How can an antibody grip a surface that is greasy and strongly charged at once? The target is phosphocarrier protein HPr from Bacillota, a small protein that relays phosphate during bacterial sugar uptake. The patch in question is mostly helical. It offers nonpolar side chains (F25, M28, M47, V48, A76), aromatic rings with hydroxyls (Y29, Y80, Y84) and several arginines (R17, R27, R46, R72). A binder has to cover the first group without stranding the charges of the last. The structures and binding effects described here all come from computer models, and none has been tested at the bench.

Target sequence: MQKLTYKVKKMVGIHARPASALAQFARMYQSDIKLYCQNRCANAKRMVEIMELSIHKDEEILFEICGEDECRVVKALQQYCHSYL

The binder is an antibody Fv, numbered sequentially along each chain.

Starting design: VH: EVQLVESGGGLVQPGGSLRLSCAASGFTSKFEVFHWVRQAPGKGLEWVGWIKLLDGNTNYADSVKGRFTISADTSKNTAYLQMNSLRAEDTAVYYCARPGFGPDEGIIDLPAFGYWGQGTLVTVSS VL: DIQMTQSPSSLSASVGDRVTITCRASQDTDVPVAWYQQKPGKAPKLLIYSTDSLQSGVPSRFSGSGSGTDFTLTISSLQPEDFATYYCQQEYNGRFTFGQGTKVEIK

In silico complex, binder last:
Amino acid sequence: MQKLTYKVKKMVGIHARPASALAQFARMYQSDIKLYCQNRCANAKRMVEIMELSIHKDEEILFEICGEDECRVVKALQQYCHSYL
Amino acid sequence: EVQLVESGGGLVQPGGSLRLSCAASGFTSKFEVFHWVRQAPGKGLEWVGWIKLLDGNTNYADSVKGRFTISADTSKNTAYLQMNSLRAEDTAVYYCARPGFGPDEGIIDLPAFGYWGQGTLVTVSS
Amino acid sequence: DIQMTQSPSSLSASVGDRVTITCRASQDTDVPVAWYQQKPGKAPKLLIYSTDSLQSGVPSRFSGSGSGTDFTLTISSLQPEDFATYYCQQEYNGRFTFGQGTKVEIK
Repeated sequence: MQKLTYKVKKMVGIHARPASALAQFARMYQSDIKLYCQNRCANAKRMVEIMELSIHKDEEILFEICGEDECRVVKALQQYCHSYL
Repeated sequence: EVQLVESGGGLVQPGGSLRLSCAASGFTSKFEVFHWVRQAPGKGLEWVGWIKLLDGNTNYADSVKGRFTISADTSKNTAYLQMNSLRAEDTAVYYCARPGFGPDEGIIDLPAFGYWGQGTLVTVSS
Repeated sequence: DIQMTQSPSSLSASVGDRVTITCRASQDTDVPVAWYQQKPGKAPKLLIYSTDSLQSGVPSRFSGSGSGTDFTLTISSLQPEDFATYYCQQEYNGRFTFGQGTKVEIK
């Protein structure tokens, strides 16, 4: 299992389009990816579940990554968060 | 100004190999994904596979898995499709495609192909 | 994989007609659909992304709608340049699937 925490800084919130983009990015990897905000959990591969977290700027999010490619995924998500979140 | 140009198509015998290239020009990002999509004569579109430039991760359609390999040379902004153990059913026009850059809030977005090459024909025939 | 089934497979229409093409996904993924136009000998052209968003340079007579498993491309008033084959497309689990296509022919 790999874990990544990140504080959202580049956008007001993760609404439909940011959620769709993140979910699509996550679906390109084999690992299971869970996304937490305020102790609520989403499948990071499902845009509807991400939207239900109601993530806003300055909130801390946690990814939990588990699978054969988990080390690759954590590196990719770090770069994704810094570029887009 | 994004342009995709495929090359390397031609006539090859069953069981043979062929390597296609997709040269890209214009804007690129490390998050770019290069796709191969094929179309058999008179048939519909079939996704073949993709490569992520960020980390070289790939995925393939079941119909080509184990026979085709996608690679990239980021210094040349070029993706490749190595096709081995070719069969008659692999006869198609092969397109290179990329997701559109549509940055609501600066995000590379969407499982939709905004950029297409003109295609290169591969014919697998005795 | 998601299977995308288009209806109809072909249709004949006159200039000025309203044309509706449907696409059904084999399961509800909450993933948006894209629509493409292809003319003979040419590469496909993106028309609609995110189910209902019009790509830049595409005429406003094209529109997309749908949710769940059912998606629709509509041409409100068919023009001579719209005679082409149309494809829907969806991504799920990093794999991409096109519908089988709908050929729109002049009547």

In the starting model, heavy-chain F31 covers the target's F25, Q79, Y80, S83 and Y84. Heavy-chain D55 and N57 reach Y29, M28 and R72, while light-chain D30 and E91 pair with R46 and R27. Each round edits the current best design, the parent.

## Round 1

What happens with heavy-chain S29I, L54G and N57Q? S29 only grazes the target's Y84, and L54 packs against A76. N57 hydrogen-bonds to R72 and to the backbone of M28.

Result: Predicted affinity falls sharply, and the parent stays. The model no longer places the binder with confidence, so no new contacts can be read. Losing L54's nonpolar side chain may contribute, but the three edits are not separated.

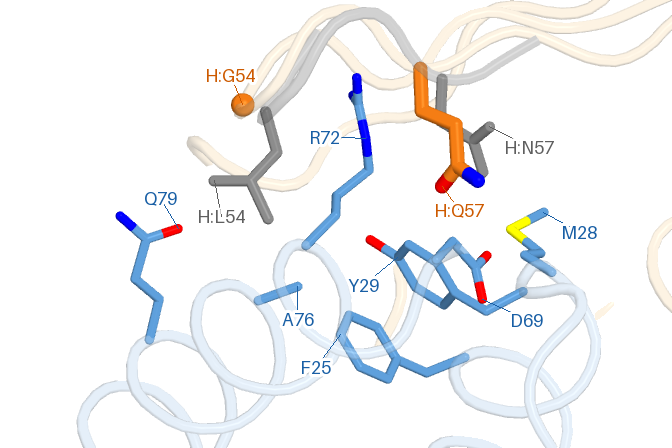
Heavy-chain N57Q and L54G near the target's M28, R72 and A76, with old side chains in gray, new ones in orange and target residues in blue. The close-ups each come from a single predicted structure, whose polar contacts are dashed; only those that persist from model to model count as bonds in the text.

## Round 2

Can a charge replace an amide? The edits are heavy-chain N57E and light-chain D30N and Y92W. N57 holds R72 and the M28 backbone, D30 forms a salt bridge with the target's R46 and packs on V48, and Y92 lightly touches R27 and R46.

Result: Predicted affinity is essentially unchanged, so the parent stays. E57 forms a salt bridge with R72 but gives up the bond to M28. N30 keeps only V48, while W92 now packs on R27 and R46. Gains and losses plausibly offset one another.

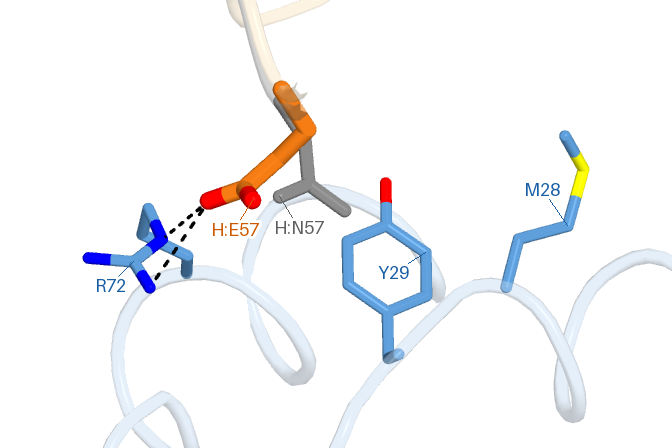
Heavy-chain N57E beside the target's M28, Y29 and R72.

## Round 3

How does the light chain tolerate S53E, Y92I and N93F? S53 hydrogen-bonds to the target's R17; Y92 and N93 make only slight contact, both with R27 and Y92 also with R46.

Result: This version is predicted to bind far worse, and the parent stays. The binder has no reliable placement. E53 should suit an arginine by charge, so charge alone does not explain the drop, and the cause remains open.

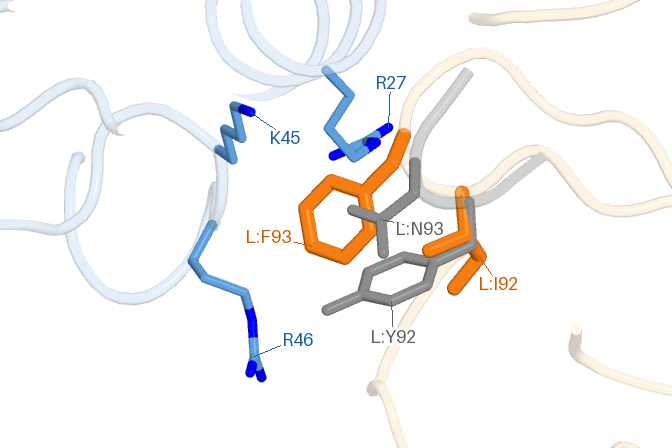
Light-chain N93F and Y92I near the target's R27, K45 and R46, with the variant laid onto the earlier design's pose.

## Round 4

What do a larger ring and two changes of charge do? The edits are heavy-chain L54F and D55N, with light-chain S53R. L54 packs on the target's A76, D55 hydrogen-bonds to Y29 and lies against R72, and S53 bonds to R17.

Result: There is a steep drop in predicted affinity. The parent stays, and the modelled interface is too uncertain to interpret. One likely factor is that R53 brings positive charge toward the positive R17, though the other edits could matter as much.

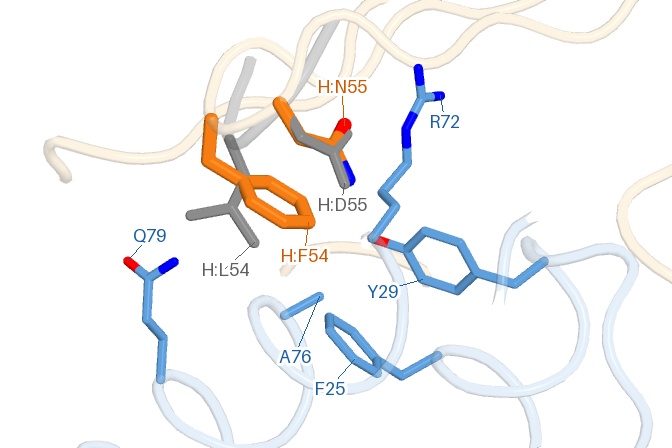
Heavy-chain L54F and D55N near the target's Y29, R72 and A76, with the variant laid onto the earlier design's pose.

## Round 5

Does acid help wherever the target is basic? Heavy-chain K30E and G102D are combined with light-chain E91D. K30 hydrogen-bonds to the target's Q79, G102 has no steady contact, and E91 forms a salt bridge with R27.

Result: Predicted affinity decreases greatly, leaving the parent in place. No dependable contacts emerge. D91 keeps the charge but is shorter, which may weaken its reach to R27; the edits are not isolated.

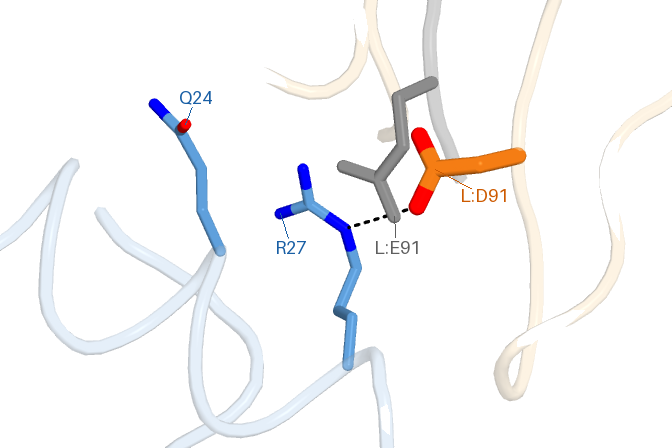
Light-chain E91D near the target's Q24 and R27.

## Round 6

How much bulk or polarity can the heavy chain take near the target's Y84? The edits are S29V, G106V and I108N. All three original residues brush Y84, and I108 also touches A21.

Result: The trio is predicted to bind much worse, so the parent is retained. Its pose is not trustworthy. I108N swaps a nonpolar side chain for a polar one, a possible cost beside A21, but the blame cannot be assigned.

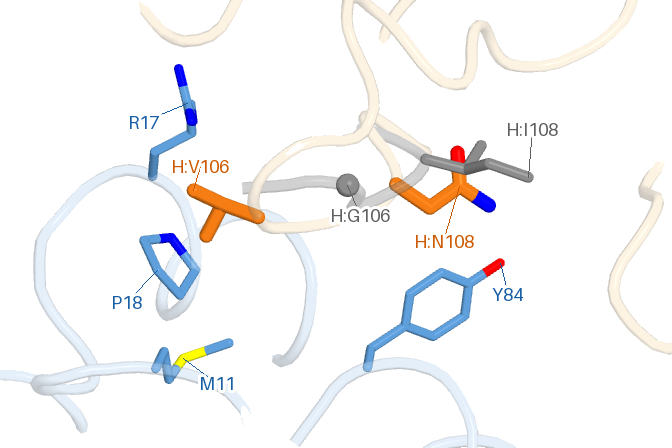
Heavy-chain G106V and I108N near the target's M11, R17, P18 and Y84.

## Round 7

What if N57 is shortened? Heavy-chain S29F and N57S join light-chain E91D. S29 skims the target's Y84, N57 bonds to R72 and the M28 backbone, and E91 pairs with R27.

Result: Predicted affinity again falls by a large margin, and the parent carries on. The model settles on no clear interface. Serine is shorter than asparagine and may not span the same contacts, although either partner edit could be responsible.

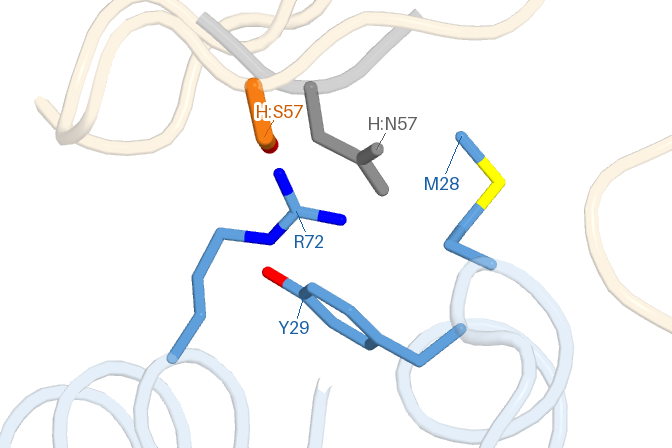
Heavy-chain N57S near the target's M28, Y29 and R72.

## Round 8

Is the ring at heavy-chain F31 replaceable? F31V comes with heavy-chain D55N and light-chain N93W. F31 covers the target's F25, Q79, Y80, S83 and Y84; D55 bonds to Y29 and packs on R72; N93 just reaches R27.

Result: The edited design is predicted to bind far worse than the parent, which stays. Its placement is unresolved. Valine is smaller and has no ring, so it probably covers less of this aromatic pocket, but the effect is not isolated.

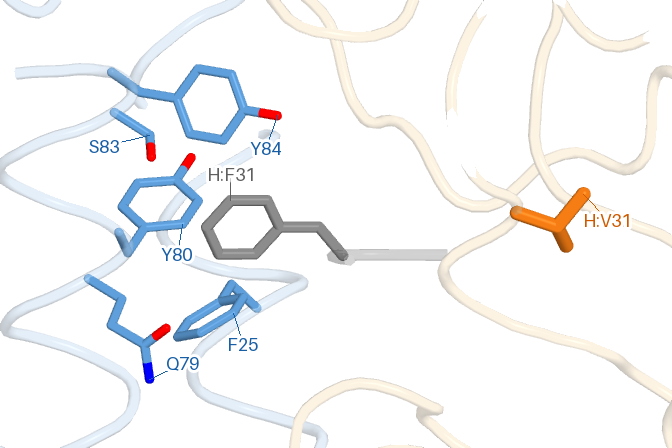
Heavy-chain F31V near the target's F25, Q79, Y80, S83 and Y84, with the variant laid onto the earlier design's pose.

## Round 9

What if the ring stays but gains a hydroxyl? Heavy-chain F31Y is paired with light-chain G94T and F96L. F31 makes the same broad contacts as before, while G94 and F96 lightly touch the target's R27 and Q24.

Result: Predicted affinity drops steeply, and the parent holds. No contacts can be assigned with confidence. The added hydroxyl may fit poorly among nonpolar neighbors, but the light-chain edits are equally open to suspicion.

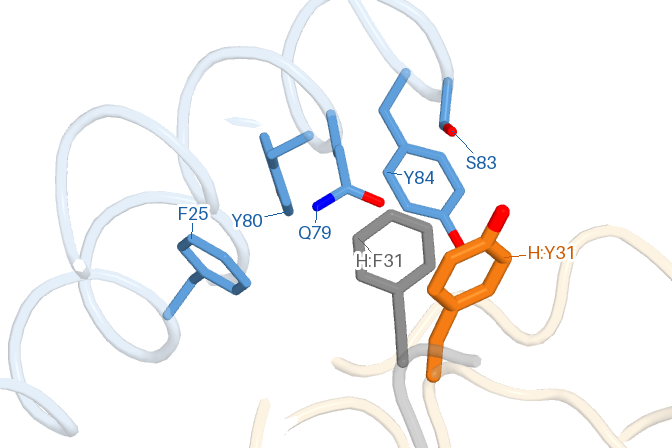
Heavy-chain F31Y near the target's F25, Q79, Y80, S83 and Y84, with the variant laid onto the earlier design's pose.

## Round 10

Can charges be rearranged at the edge? The edits are heavy-chain D104R and I108Y, with light-chain T29D. D104 grazes the target's R17, I108 grazes A21 and Y84, and T29 grazes R46.

Result: The change is predicted to be strongly harmful to binding, so the parent stays. The pose is again unclear. D104R puts a positive charge near R17, where repulsion is likely, yet its share of the loss is unknown.

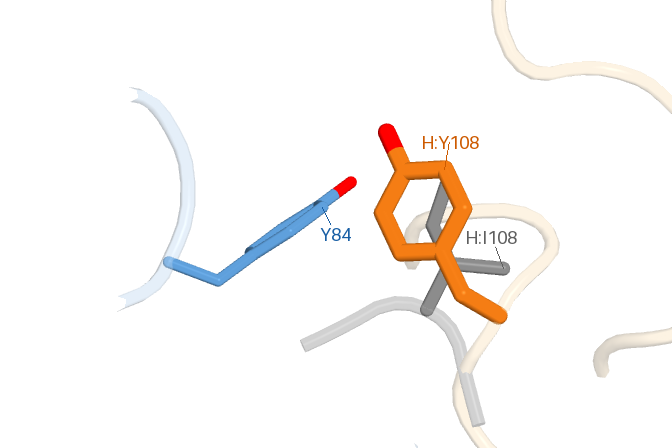
Heavy-chain I108Y near the target's Y84, with the variant laid onto the earlier design's pose.

## Round 11

Are the heavy chain's two lysines here worth keeping? The edits are K30I, K52L and G56D. K30 hydrogen-bonds to the target's Q79, K52 packs on M28 and Y29, and G56 barely meets R72.

Result: Predicted affinity rises sharply, and this design becomes the new parent. I30 only grazes Q79, L52 keeps M28, and D56 has no steady contact. Elsewhere, heavy-chain L110 now packs on Q24 and F25. Removing positive charge opposite an arginine-rich surface may help, but the three edits share the credit.

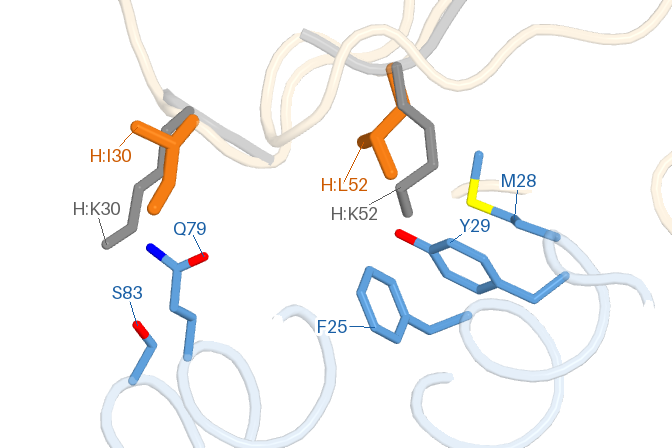
Heavy-chain K52L and K30I near the target's M28, Y29 and Q79.

## Round 12

Can an amide do the work of D55? Heavy-chain D55Q is tried with D56N and G106P. D55 bonds to the target's Y29 and packs on Y29 and R72; D56 has no steady contact, and G106 grazes Y84.

Result: Predicted affinity falls heavily, so the parent stays. Q55 keeps only R72, N56 still touches nothing steadily, and P106 still grazes Y84. Heavy-chain N57 also loses its packing on Y29. The lost negative charge beside R72 and the lost bond to Y29 are plausible reasons.

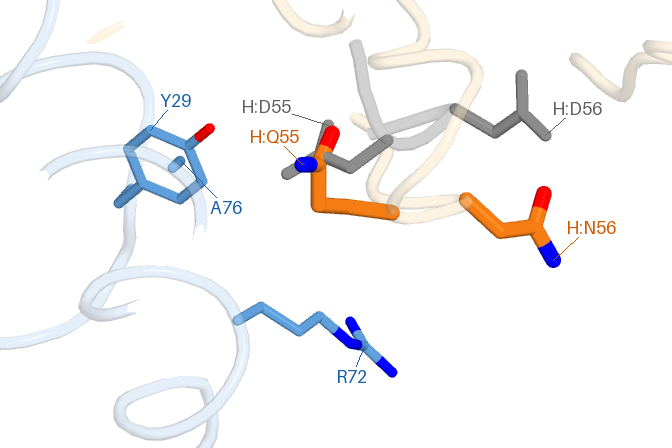
Heavy-chain D55Q and D56N near the target's Y29, R72 and A76.

## Round 13

Will a flexible nonpolar chain serve in place of F31? The edits are heavy-chain F31M and L52Y, with light-chain P32N. F31 covers its five target residues, L52 packs on M28, and P32 lightly touches S20.

Result: The variant is predicted to bind far worse, and the parent remains. M31 loses only S83. Y52 adds F25 and Y29, N32 adds a light touch on M47, and heavy-chain D55 gains a salt bridge with R72. These contacts do not explain so large a loss.

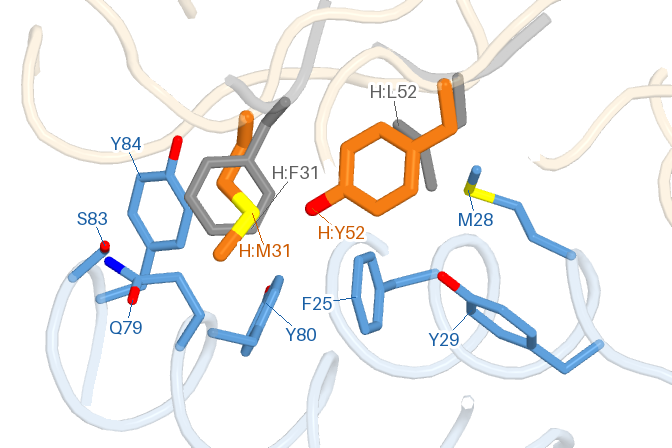
Heavy-chain F31M and L52Y near the target's F25, M28, Y29, Q79, Y80, S83 and Y84.

## Round 14

Does a big light-chain ring pay its way? Light-chain V31W and N93E accompany heavy-chain I107V. V31 and N93 each graze the target's R27, and I107 packs on Y84.

Result: Predicted affinity declines, and the parent stays. W31 packs on A23, Q24 and R27, but V107 and E93 have no steady contact. Heavy-chain L110 loses F25, light-chain D30 loses a bond to V48's backbone, and light-chain Y92 loses R27. The ring's gains apparently do not repay these losses.

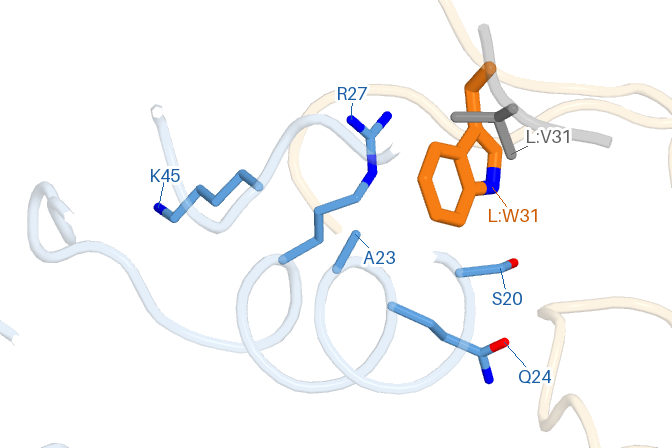
Light-chain V31W near the target's A23, Q24 and R27.

## Round 15

What can an acid do at heavy-chain P111? P111D comes with heavy-chain G100L and light-chain S53N. P111 packs on the target's Q24; G100 and S53 have no steady contact in this parent.

Result: Predicted affinity increases, and this design becomes the parent. D111 keeps Q24 and adds a salt bridge with R27, while L100 and N53 still make no steady contact. Heavy-chain N57 and I107 gain packing on R72 and A21, and E105's backbone bonds to Y84. Light-chain D30 and Y92 lose contacts with V48 and R27. Opposite charges at D111 and R27 are the likeliest help, though not proven by an isolated edit.

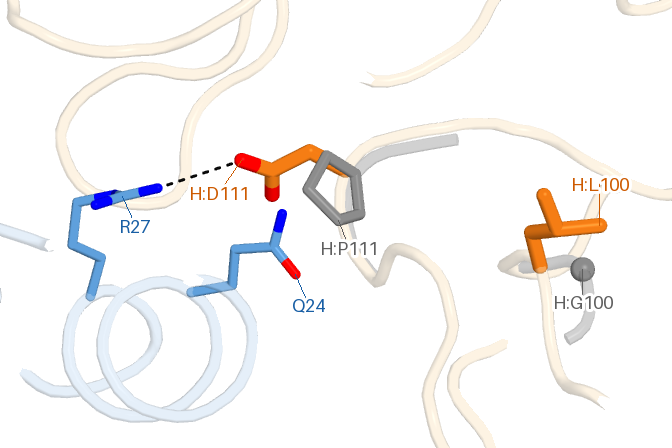
Heavy-chain P111D and G100L near the target's Q24 and R27.

## Round 16

Can nonpolar or aromatic groups replace two acids? The edits are heavy-chain D55V, with light-chain D30Y and Y49W. D55 bonds to the target's Y29 and packs on R72, D30 pairs with R46 and packs on V48, and Y49 grazes R17.

Result: Predicted affinity plunges, and the parent stays. V55 packs on Y29, R72 and A76 but loses the hydrogen bond. Y30 keeps only packing on R46, and W49 has no steady contact. Heavy-chain L54, N57 and I107 lose packing on F25, R72 and A21 respectively. Giving up two negative charges near arginines is a likely cost.

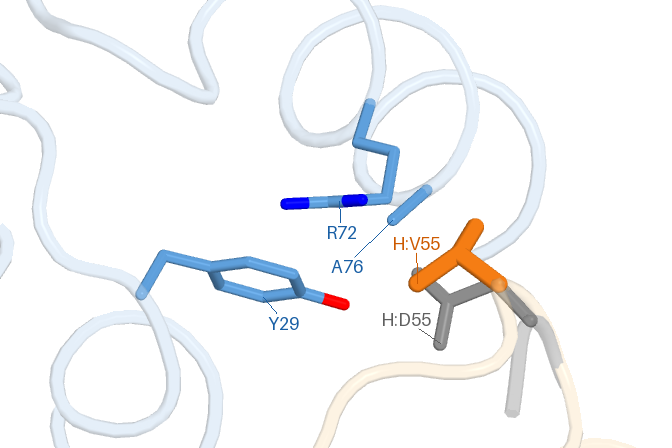
Heavy-chain D55V near the target's Y29, R72 and A76.

## What this target wants from a binder

The best design overall is the parent from round 15, predicted to bind far better than the start.

Final design: VH: EVQLVESGGGLVQPGGSLRLSCAASGFTSIFEVFHWVRQAPGKGLEWVGWILLLDDNTNYADSVKGRFTISADTSKNTAYLQMNSLRAEDTAVYYCARPLFGPDEGIIDLDAFGYWGQGTLVTVSS VL: DIQMTQSPSSLSASVGDRVTITCRASQDTDVPVAWYQQKPGKAPKLLIYSTDNLQSGVPSRFSGSGSGTDFTLTISSLQPEDFATYYCQQEYNGRFTFGQGTKVEIK

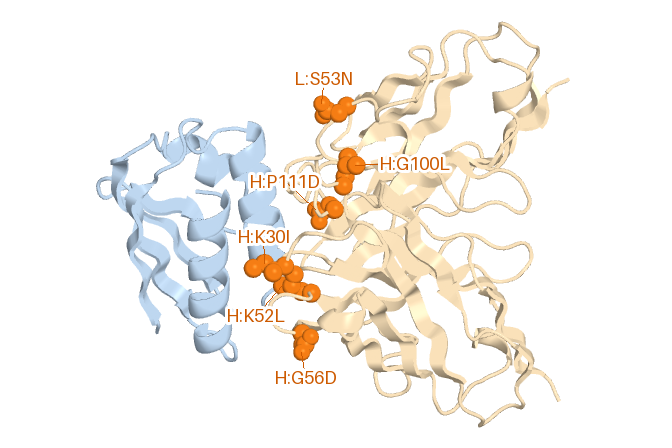
The whole final complex, with the target in pale blue, the binder in pale orange and the side chains that differ from the start as orange spheres.

The predictions favor a nonpolar heavy-chain core. F31 sits over F25, Q79, Y80, S83 and Y84, and valine, tyrosine and methionine there all appear in much weaker designs, always with other edits. L52, L54, I107 and L110 fill in around M28, F25, A76 and Y84. Leucine at 52 arrives in a strong gain, while tyrosine there accompanies a loss.

Around that core, they favor acids facing arginines: heavy-chain D111 and light-chain E91 toward R27, and light-chain D30 toward R46. Heavy-chain D55, between Y29 and R72, looks least replaceable, since asparagine, glutamine and valine all come with large losses. Heavy-chain N57 serves M28 and R72 well. Glutamate is tolerated there in one mixed set, while glutamine and serine appear only in poor ones.

What to avoid is less certain because edits came in threes. The predictions advise against trading away D55 or F31, shortening light-chain E91, or adding bulky nonpolar groups at heavy-chain S29. They also caution that acid is no cure-all: an added negative charge helps only where the rest of the interface still holds.